# Reading a nanobody interface, swap by swap

The starting design is a nanobody that sits against an alpha-D-phosphohexomutase C-terminal domain-containing protein from Gammaproteobacteria. All structures and binding effects described here are computed, and none has been measured.

Target sequence: MIPGSIADLLANFPTSVATPEIHVAVKDSEKFSLIETLLETADFEDATLTTIDGLRVDFADGWGLVRASNTEPALTLRFEADSDESLENIKSAFRELLQEVKSDLNFE

Starting nanobody: QVQLVESGGGLVQAGGSLRLSCAASGSIFGVRKEGWYRQAPGKQRELVATIFASGRLKYADSVKGRFTISRDNAKNTVYLQMNSLKPEDTAVYYCRHVIEEDNTLTYYWGQGTQVTVSS

In silico complex, binder last:
């Protein structure tokens, strides 16, 4: 007999929440230097920080990414987490980092 | 793999000076920043000073004007010159390096050196 009800199978699908791609306007002449300063400034000891394309930070409950846009005078950000609360915590961590680097950087 | 060894701690009278050293062994290519932290008994560990790969410096407000962080690249050593020491500077001082390895940032800590400032 094959175990498992449909309800059991659906209960095992992961749930997550994510943002669309977020754009933060910056001067095109500054976008790559801002990324370098973000990489230098970032401090998330309890996470895994990956630097191959901007800064990606993997927390236990989600992740955030900031990189320079190849096509616009902007930084782009993307977030995903296990819950709305985790998503907002990760967004807030990146917002604080951006504002430490340049105080007028913000996003919703 | 990187190992960090602090030295230069000890007992000193208030108003005195100490110089801490943090010697790194192993490969330090890819260092993004190096810094000093301190932890007094019963308190959370706090940032004291950071020197970034760019040469930019950052200090805690409580030590500005009294402490100076510097680097000797030839010796792979970071220093913390501590002047005008106060009893509230008493703590274990830790060296930390943040190094980029294989597109990942890794945090390395020393074992700490005790600084005790007597009144």
């Amino acid at each position: 007999m094959i175990p498992g009800s449909i309800a059991d199978l659906l209960a095992n699908f992961p749930t997550s929440v994510a943002t669309p791609e977020i754009h933060v306007a910056v001067k095109d002449s500054e976008k790559f230097s801002l990324i370098e300063t973000l990489l230098e400034t970032a401090d998330f000891e309890d996470a895994t920080l990956t630097t191959i394309d901007g800064l990606r930070v993997d927390f236990a409950d989600g992740w955030g990414l900031v990189r320079a846009s190849n096509t616009e005078p902007a930084l782009t950000l993307r977030f995903e987490a296990d819950s709305d609360e985790s998503l907002e915590n990760i967004k807030s961590a990146f917002r604080e980092l951006l504002q430490e680097v340049k105080s007028d950087l913000n996003f919703e | 793999q990187v190992q960090l060894v602090e030295s230069g701690g000890g007992l000193v009278q208030a108003g005195g000076s100490l110089r801490l050293s943090c010697a790194a062994s192993g490969s330090i290519f890819g260092v993004r920043k190096e810094g000093w932290y301190r932890q007094a008994p019963g308190k959370q560990r706090e940032l004291v000073a950071t020197i970034f790969a760019s040469g930019r410096l950052k200090y805690a407000d409580s030590v500005k004007g009294r402490f100076t962080i510097s680097r000797d690249n030839a010796k792979n050593t970071v220093y913390l010159q501590m002047n005008s020491l106060k009893p509230e500077d008493t703590a274990v001082y830790y060296c930390r390096h943040v190094i980029e390895e294989d597109n990942t940032l890794t945090y390395y800590w020393g074992q700490g050196t005790q600084v005790t400032v007597s009144s």

Numbering runs sequentially along each chain rather than by an antibody scheme. Residues belong to the nanobody unless marked as the target's, which matters because both chains have an E100.

In CDR1, R32 pairs with target E36, while K33 reaches target D43 and the nearby backbone. In CDR2, F52, S54 and R56 surround E40 on a target helix, and K58 pairs with target E100. In CDR3, R96 meets target D43, E100 touches target T51, and N103 and L105 bond backbone to backbone with target T51 and L49. Y107 and framework W109 lie against target E45.

Each variant is built on and compared with the template, the best design so far.

## F52Y+R96K+E100D

F52Y+R96K+E100D would impair recognition of the target. True?

True, recognition is predicted to suffer. Y52 still rests against target E40, D100 keeps the hydrogen bond to target T51, and K96 pairs with target E45 as well as D43. Y37 even gains a bond to target D43. These contacts do not explain the decline, and the template stays.

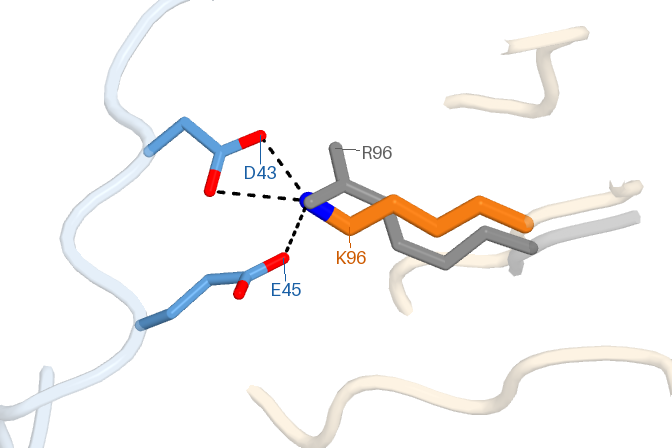
R96K beside target D43 and E45, with the old side chain gray, the new one orange and target residues blue. The close-ups each come from a single predicted structure, whose polar contacts are dashed; the text follows the consensus of the predictions, so the two can differ.

## R32Y+E100L+N103Q

Can R32Y+E100L+N103Q be regarded as beneficial for engaging the target?

No, it is predicted to be highly detrimental. The swaps remove the charge that pairs with target E36 and the polar group bonded to target T51, and lengthen the side chain beside target I52. The variant cannot be placed reliably, so its contacts are unknown.

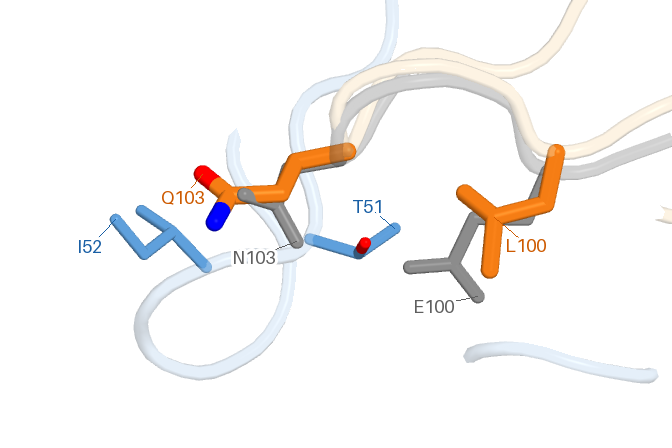
N103Q and E100L near target T51 and I52.

## S54G+Y107F

Does S54G+Y107F strengthen the nanobody's hold on the target?

No, predicted binding gets weaker. Both swaps remove a hydroxyl. G54 only grazes target E40, where serine made hydrogen bonds. F107 spreads against target D43, F44, E45 and L49 but cannot bond to the F44 backbone. The broader packing apparently fails to make up for the lost polar contacts.

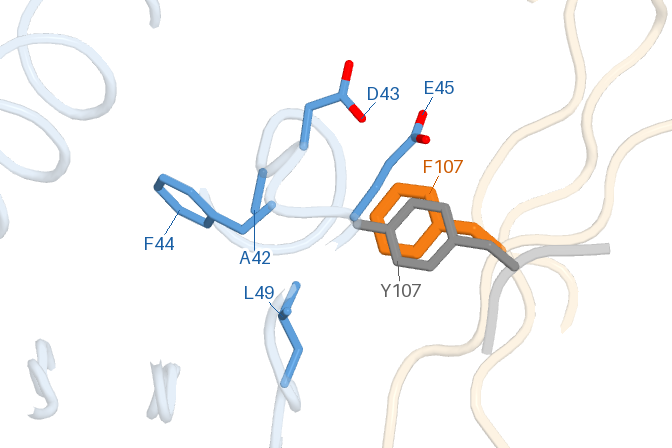
Y107F among target A42, D43, F44, E45 and L49.

## R96G+N103T+L105T

R96G+N103T+L105T would harm recognition. Is that so?

Yes, the predicted harm is severe, and no dependable pose emerges. Glycine cannot replace the R96 salt bridge to target D43, and T105 offers less hydrophobic surface to target L49. T103 also adds a branch close to backbone that pairs with target T51. Any of these could contribute.

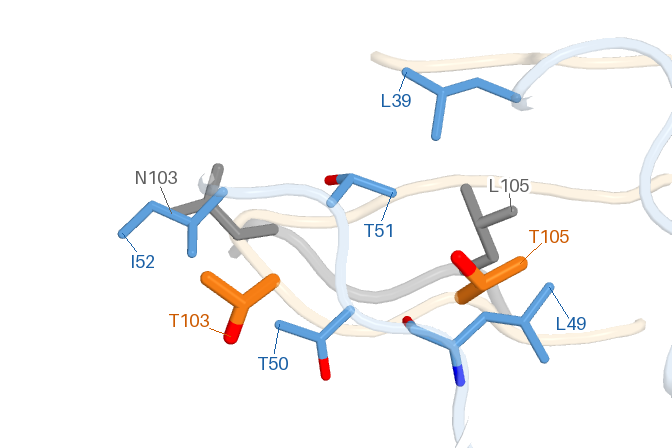
N103T and L105T, laid onto the template's pose, near target L49, T50, T51 and I52.

## R96N+E100Y+Y107F

Is R96N+E100Y+Y107F beneficial for engagement?

No, it is computed to be very damaging. The swaps take away the charge facing target D43 and the hydroxyl bonded to the target F44 backbone, while putting a ring beside target T51. The modelled placement is too uncertain to show which change matters most.

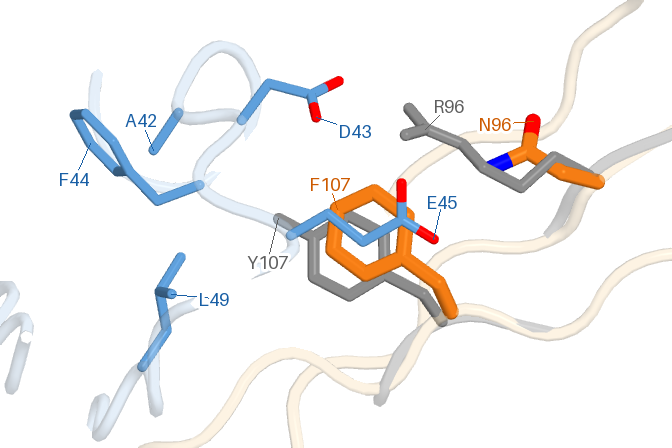
Y107F and R96N, laid onto the template's pose, near target D43, F44 and E45.

## R56K+R96Y

Does R56K+R96Y tighten the grip on the target?

No, the expected grip is much weaker, with no trustworthy pose. Lysine keeps the charge of R56 but may not bridge target E40 and T41 as arginine's broad tip does. Tyrosine cannot form a salt bridge with target D43, and losing the charge at 96 is becoming a recurring suspect.

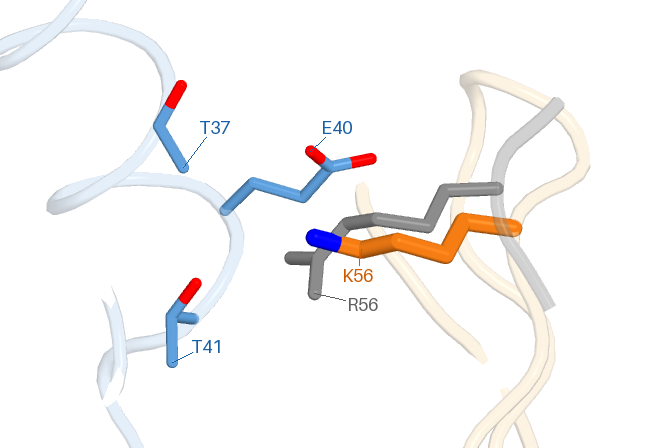
R56K near target T37, E40 and T41.

## R32L+N103Y

R32L+N103Y would impair recognition. True?

Not true; recognition is predicted to improve, and this variant becomes the template. Y103 keeps the backbone bonds to target T51 and lies against both T51 and I52, while L105 slips off T51. L32 gives up the salt bridge to target E36 and only brushes L39 and E40. The ring's added packing is a plausible gain, though neither swap is tested alone.

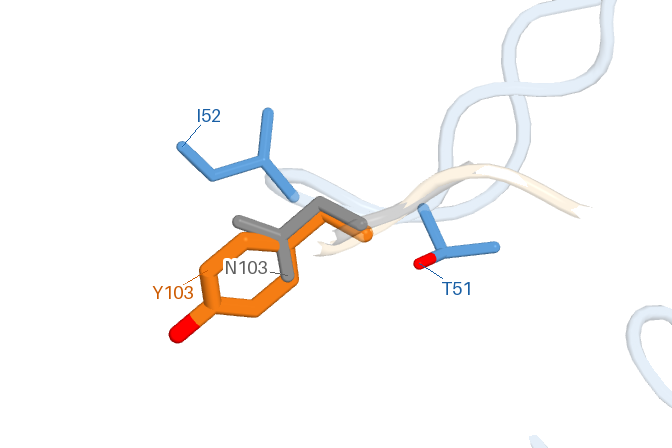
N103Y beside target T51 and I52.

## A53L+S54K

Can A53L+S54K be counted as a benefit?

No, it is detrimental in the prediction. L53 has no more contact with target E40 than alanine did. K54 reaches target E36 but abandons serine's hydrogen bonds to E40, and R56 loses its salt bridge there too. Although L105 regains target T51, trading away bonds to E40 looks costly.

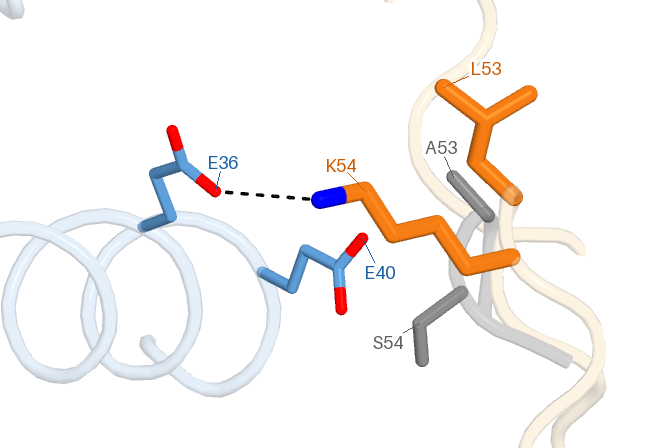
S54K and A53L near target E36 and E40.

## K33H+T104Y

Does K33H+T104Y strengthen binding?

No, modelled binding falls sharply. K33 bonds to the backbone of target E40, T41 and A42 and pairs with D43, whereas H33 merely skims that region. Y104 settles against target T48 and T50, where threonine had only glancing contact with the strand. Leaving the end of the target helix without hydrogen bonds from 33 may outweigh that packing.

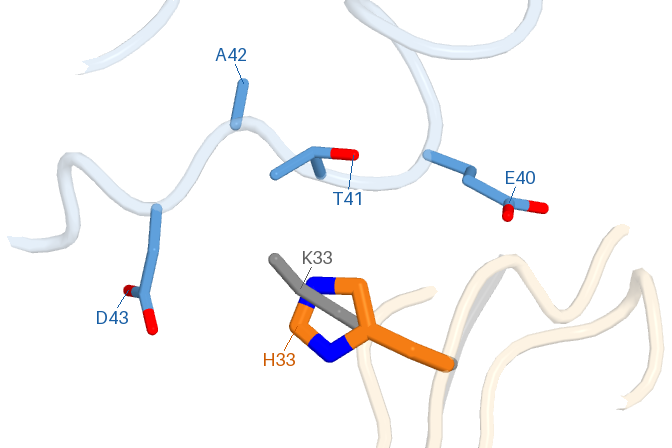
K33H near target E40, T41, A42 and D43.

## E100V+Y107L

E100V+Y107L would make recognition worse. Is that true?

It is; predicted recognition declines. V100 loses the hydrogen bond to target T51 and most of the contact. L107 still leans on target E45 but has no hydroxyl for the F44 backbone, and W109 loses its bond to E45. Both sites seem to suit side chains that can hydrogen-bond.

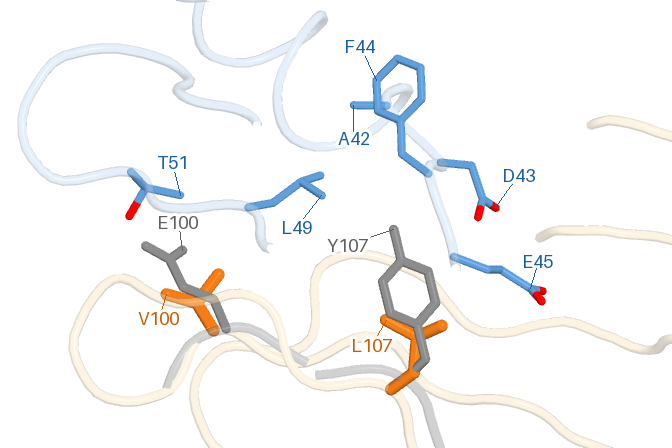
Y107L and E100V near target F44, E45, L49 and T51.

## R96Y+Y103Q

Is R96Y+Y103Q helpful for engaging the target?

No, it is predicted to be strongly detrimental. Y96 makes no lasting contact, K33 also loses its salt bridge to target D43, and W109 loses its bond to target E45. Q103 retains the backbone bonds but not the ring's packing against target T51. New contacts from Y107 to target D43 and L105 to target T51 apparently cannot compensate.

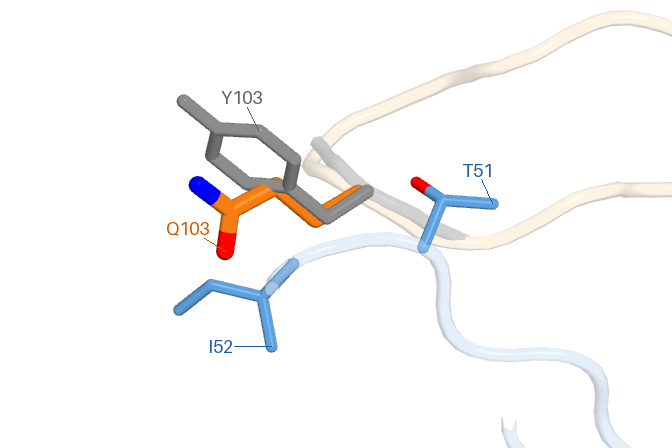
Y103Q beside target T51 and I52.

## Y103W+L105F

Does Y103W+L105F give a firmer hold?

No, the computed hold is far weaker. Both positions keep their backbone bonds. W103 touches target I52 but no longer rests against T51, which F105 now covers along with L49. Such modest shifts do not explain so large a drop, although the bigger rings may be hard to accommodate together.

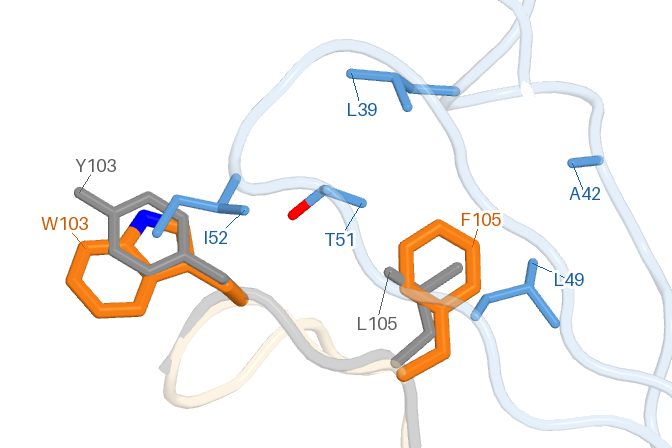
Y103W and L105F near target L39, L49, T51 and I52.

## R56S+Y103S

R56S+Y103S would impair recognition. True?

True, the predicted impairment is large. S56 loses arginine's salt bridge to target E40 and hydrogen bond to T41, probably because it is short and neutral. S103 keeps its backbone bonds but cedes the packing against target T51 to L105. Backbone pairing alone is evidently not enough.

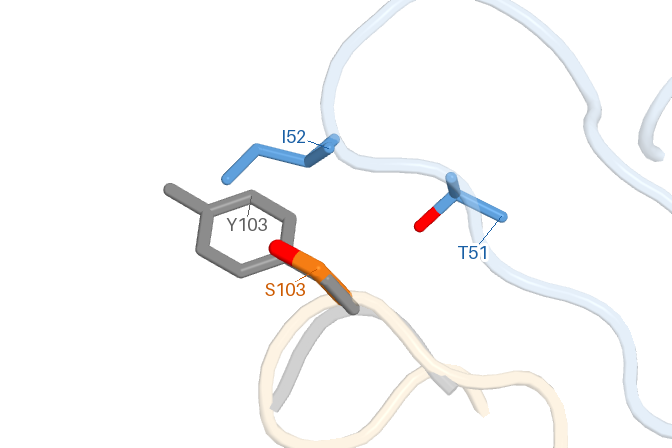
Y103S beside target T51 and I52.

## E100N+L105I

Can E100N+L105I be regarded as beneficial?

Yes, it is predicted to help, and both swaps enter the template. N100 keeps the hydrogen bond to target T51 while removing a negative charge near an acidic surface. I105 keeps its backbone bond to target L49 and adds packing against T51. That packing also appears in poorer variants, so charge relief or isoleucine's preference for strand geometry may matter more.

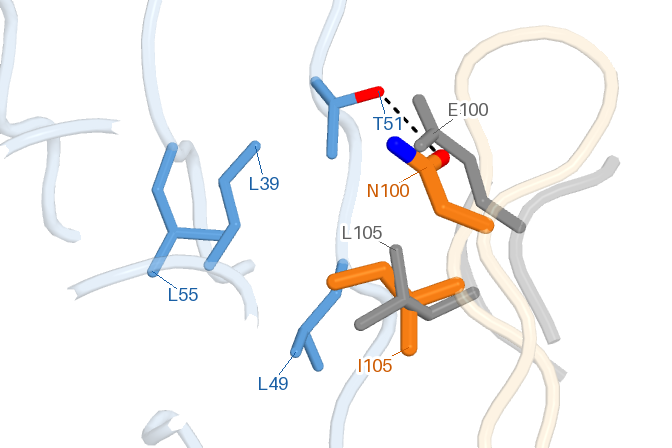
L105I and E100N near target L39, L49, T51 and L55.

## R96P+N100S+I105L

Does R96P+N100S+I105L strengthen the hold on the target?

No, expected binding weakens greatly, and the pose cannot be resolved with confidence. In this template R96 pairs with both target D43 and E45. Proline removes that charge and may distort the base of CDR3, making it a likelier cause than the shorter serine at 100 or the return to leucine at 105.

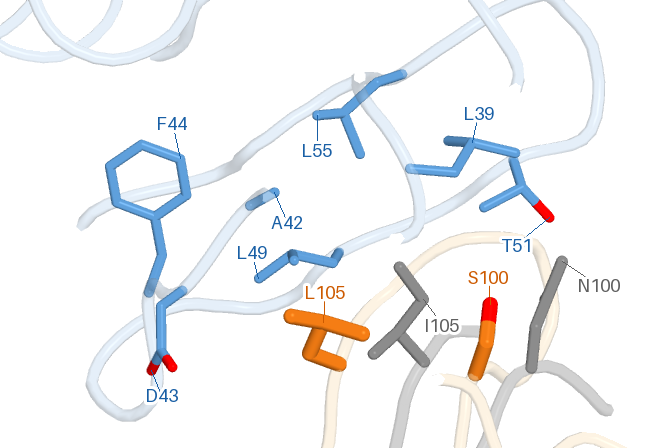
I105L and N100S, laid onto the template's pose, near target L39, L49, T51 and L55.

## K33N+A53S+T104I

K33N+A53S+T104I would hurt recognition. Is that so?

No, predicted recognition improves, and this variant becomes the template. N33 gives up the salt bridge to target D43 and the bonds to T41 and A42 but, unlike histidine, still bonds to the E40 backbone. S53 turns a faint contact with target E40 into side-chain and backbone hydrogen bonds. I104, like threonine, only grazes the target strand. The new bonds to E40 plausibly help, though the credit cannot be divided.

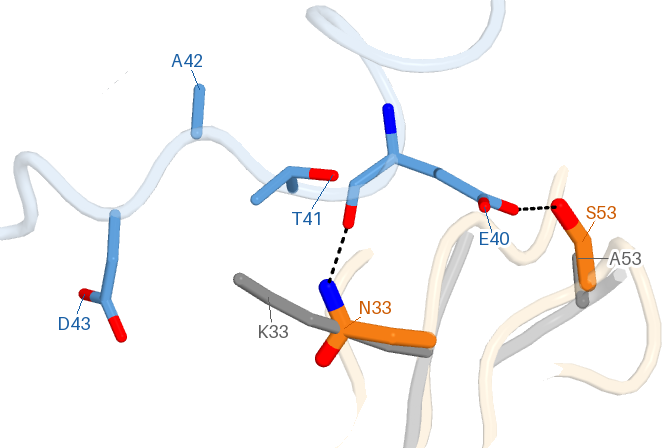
K33N and A53S near target E40, T41, A42 and D43.

## L32R+K58N

Is L32R+K58N beneficial for engagement?

No, the modelled effect is very harmful. R32 restores the salt bridge to target E36 but leaves L39, against which L32 has by now settled. N58 loses lysine's salt bridge to target E100, and S53 loses its backbone bond to target E40. The pairing with target E36 appears to be worth less than what it replaces.

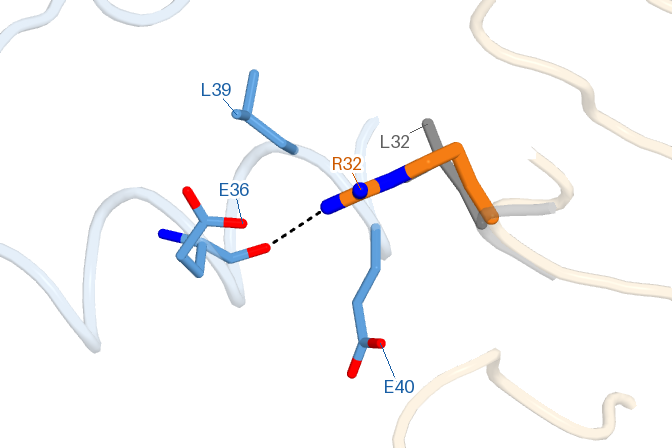
L32R near target E36, L39 and E40.

## S54W+R56G+I104L

Does S54W+R56G+I104L strengthen binding?

No, predicted binding is far weaker. W54 lies against target E40 without serine's hydrogen bonds, G56 loses hold of target E40 and T41, and L104 remains peripheral. L32 also leaves target L39, and R96 lets go of target E45. Dismantling the polar network around target E40 is the likeliest cause.

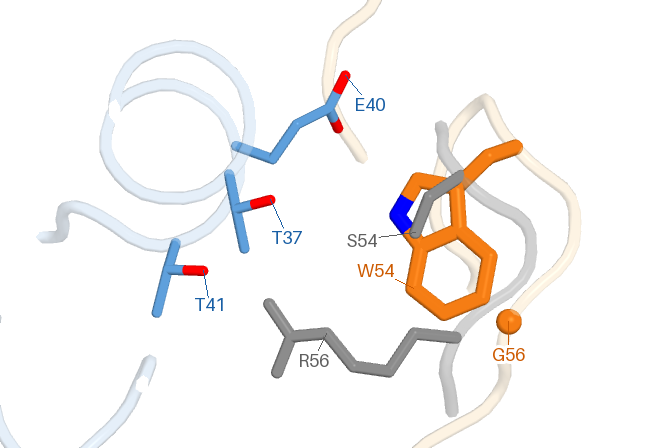
S54W and R56G near target T37, E40 and T41.

## What this target wants

The best design carries R32L+K33N+A53S+E100N+Y103's parent swap N103Y+T104I+L105I. It has a confidently modelled interface and is predicted to bind far better than the starting nanobody.

Final nanobody: QVQLVESGGGLVQAGGSLRLSCAASGSIFGVLNEGWYRQAPGKQRELVATIFSSGRLKYADSVKGRFTISRDNAKNTVYLQMNSLKPEDTAVYYCRHVINEDYIITYYWGQGTQVTVSS

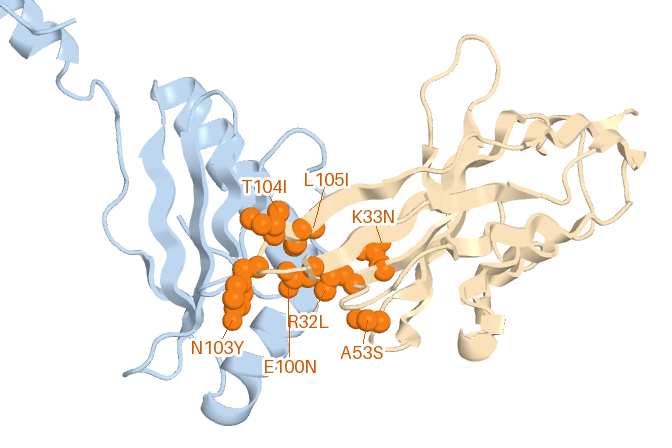
The final complex, with the target pale blue, the nanobody pale orange and the side chains that differ from the start as orange spheres.

Since the swaps always come in groups, preferences at single positions are inferences. Around target E40, the predictions favor a network of hydrogen-bond donors: asparagine at 33, serines at 53 and 54, and arginine at 56, with L32 and F52 packed alongside. They also favor lysine at 58 for target E100 and arginine at 96 for target D43 and E45. Every variant that replaces R56 or R96 fares worse, even with lysine.

Along target L49 to I52, the predictions favor backbone pairing supported by tyrosine at 103 and isoleucine at 105, with a neutral, polar asparagine at 100. Y107 and W109 supply both rings and hydrogen bonds at target F44 and E45.

The changes to avoid are removing the charges at 56, 58 or 96, giving up the hydroxyls at 54 or 107, making 100 hydrophobic, enlarging 103 and 105 together, and gaining a salt bridge to target E36 at the expense of bonds to E40.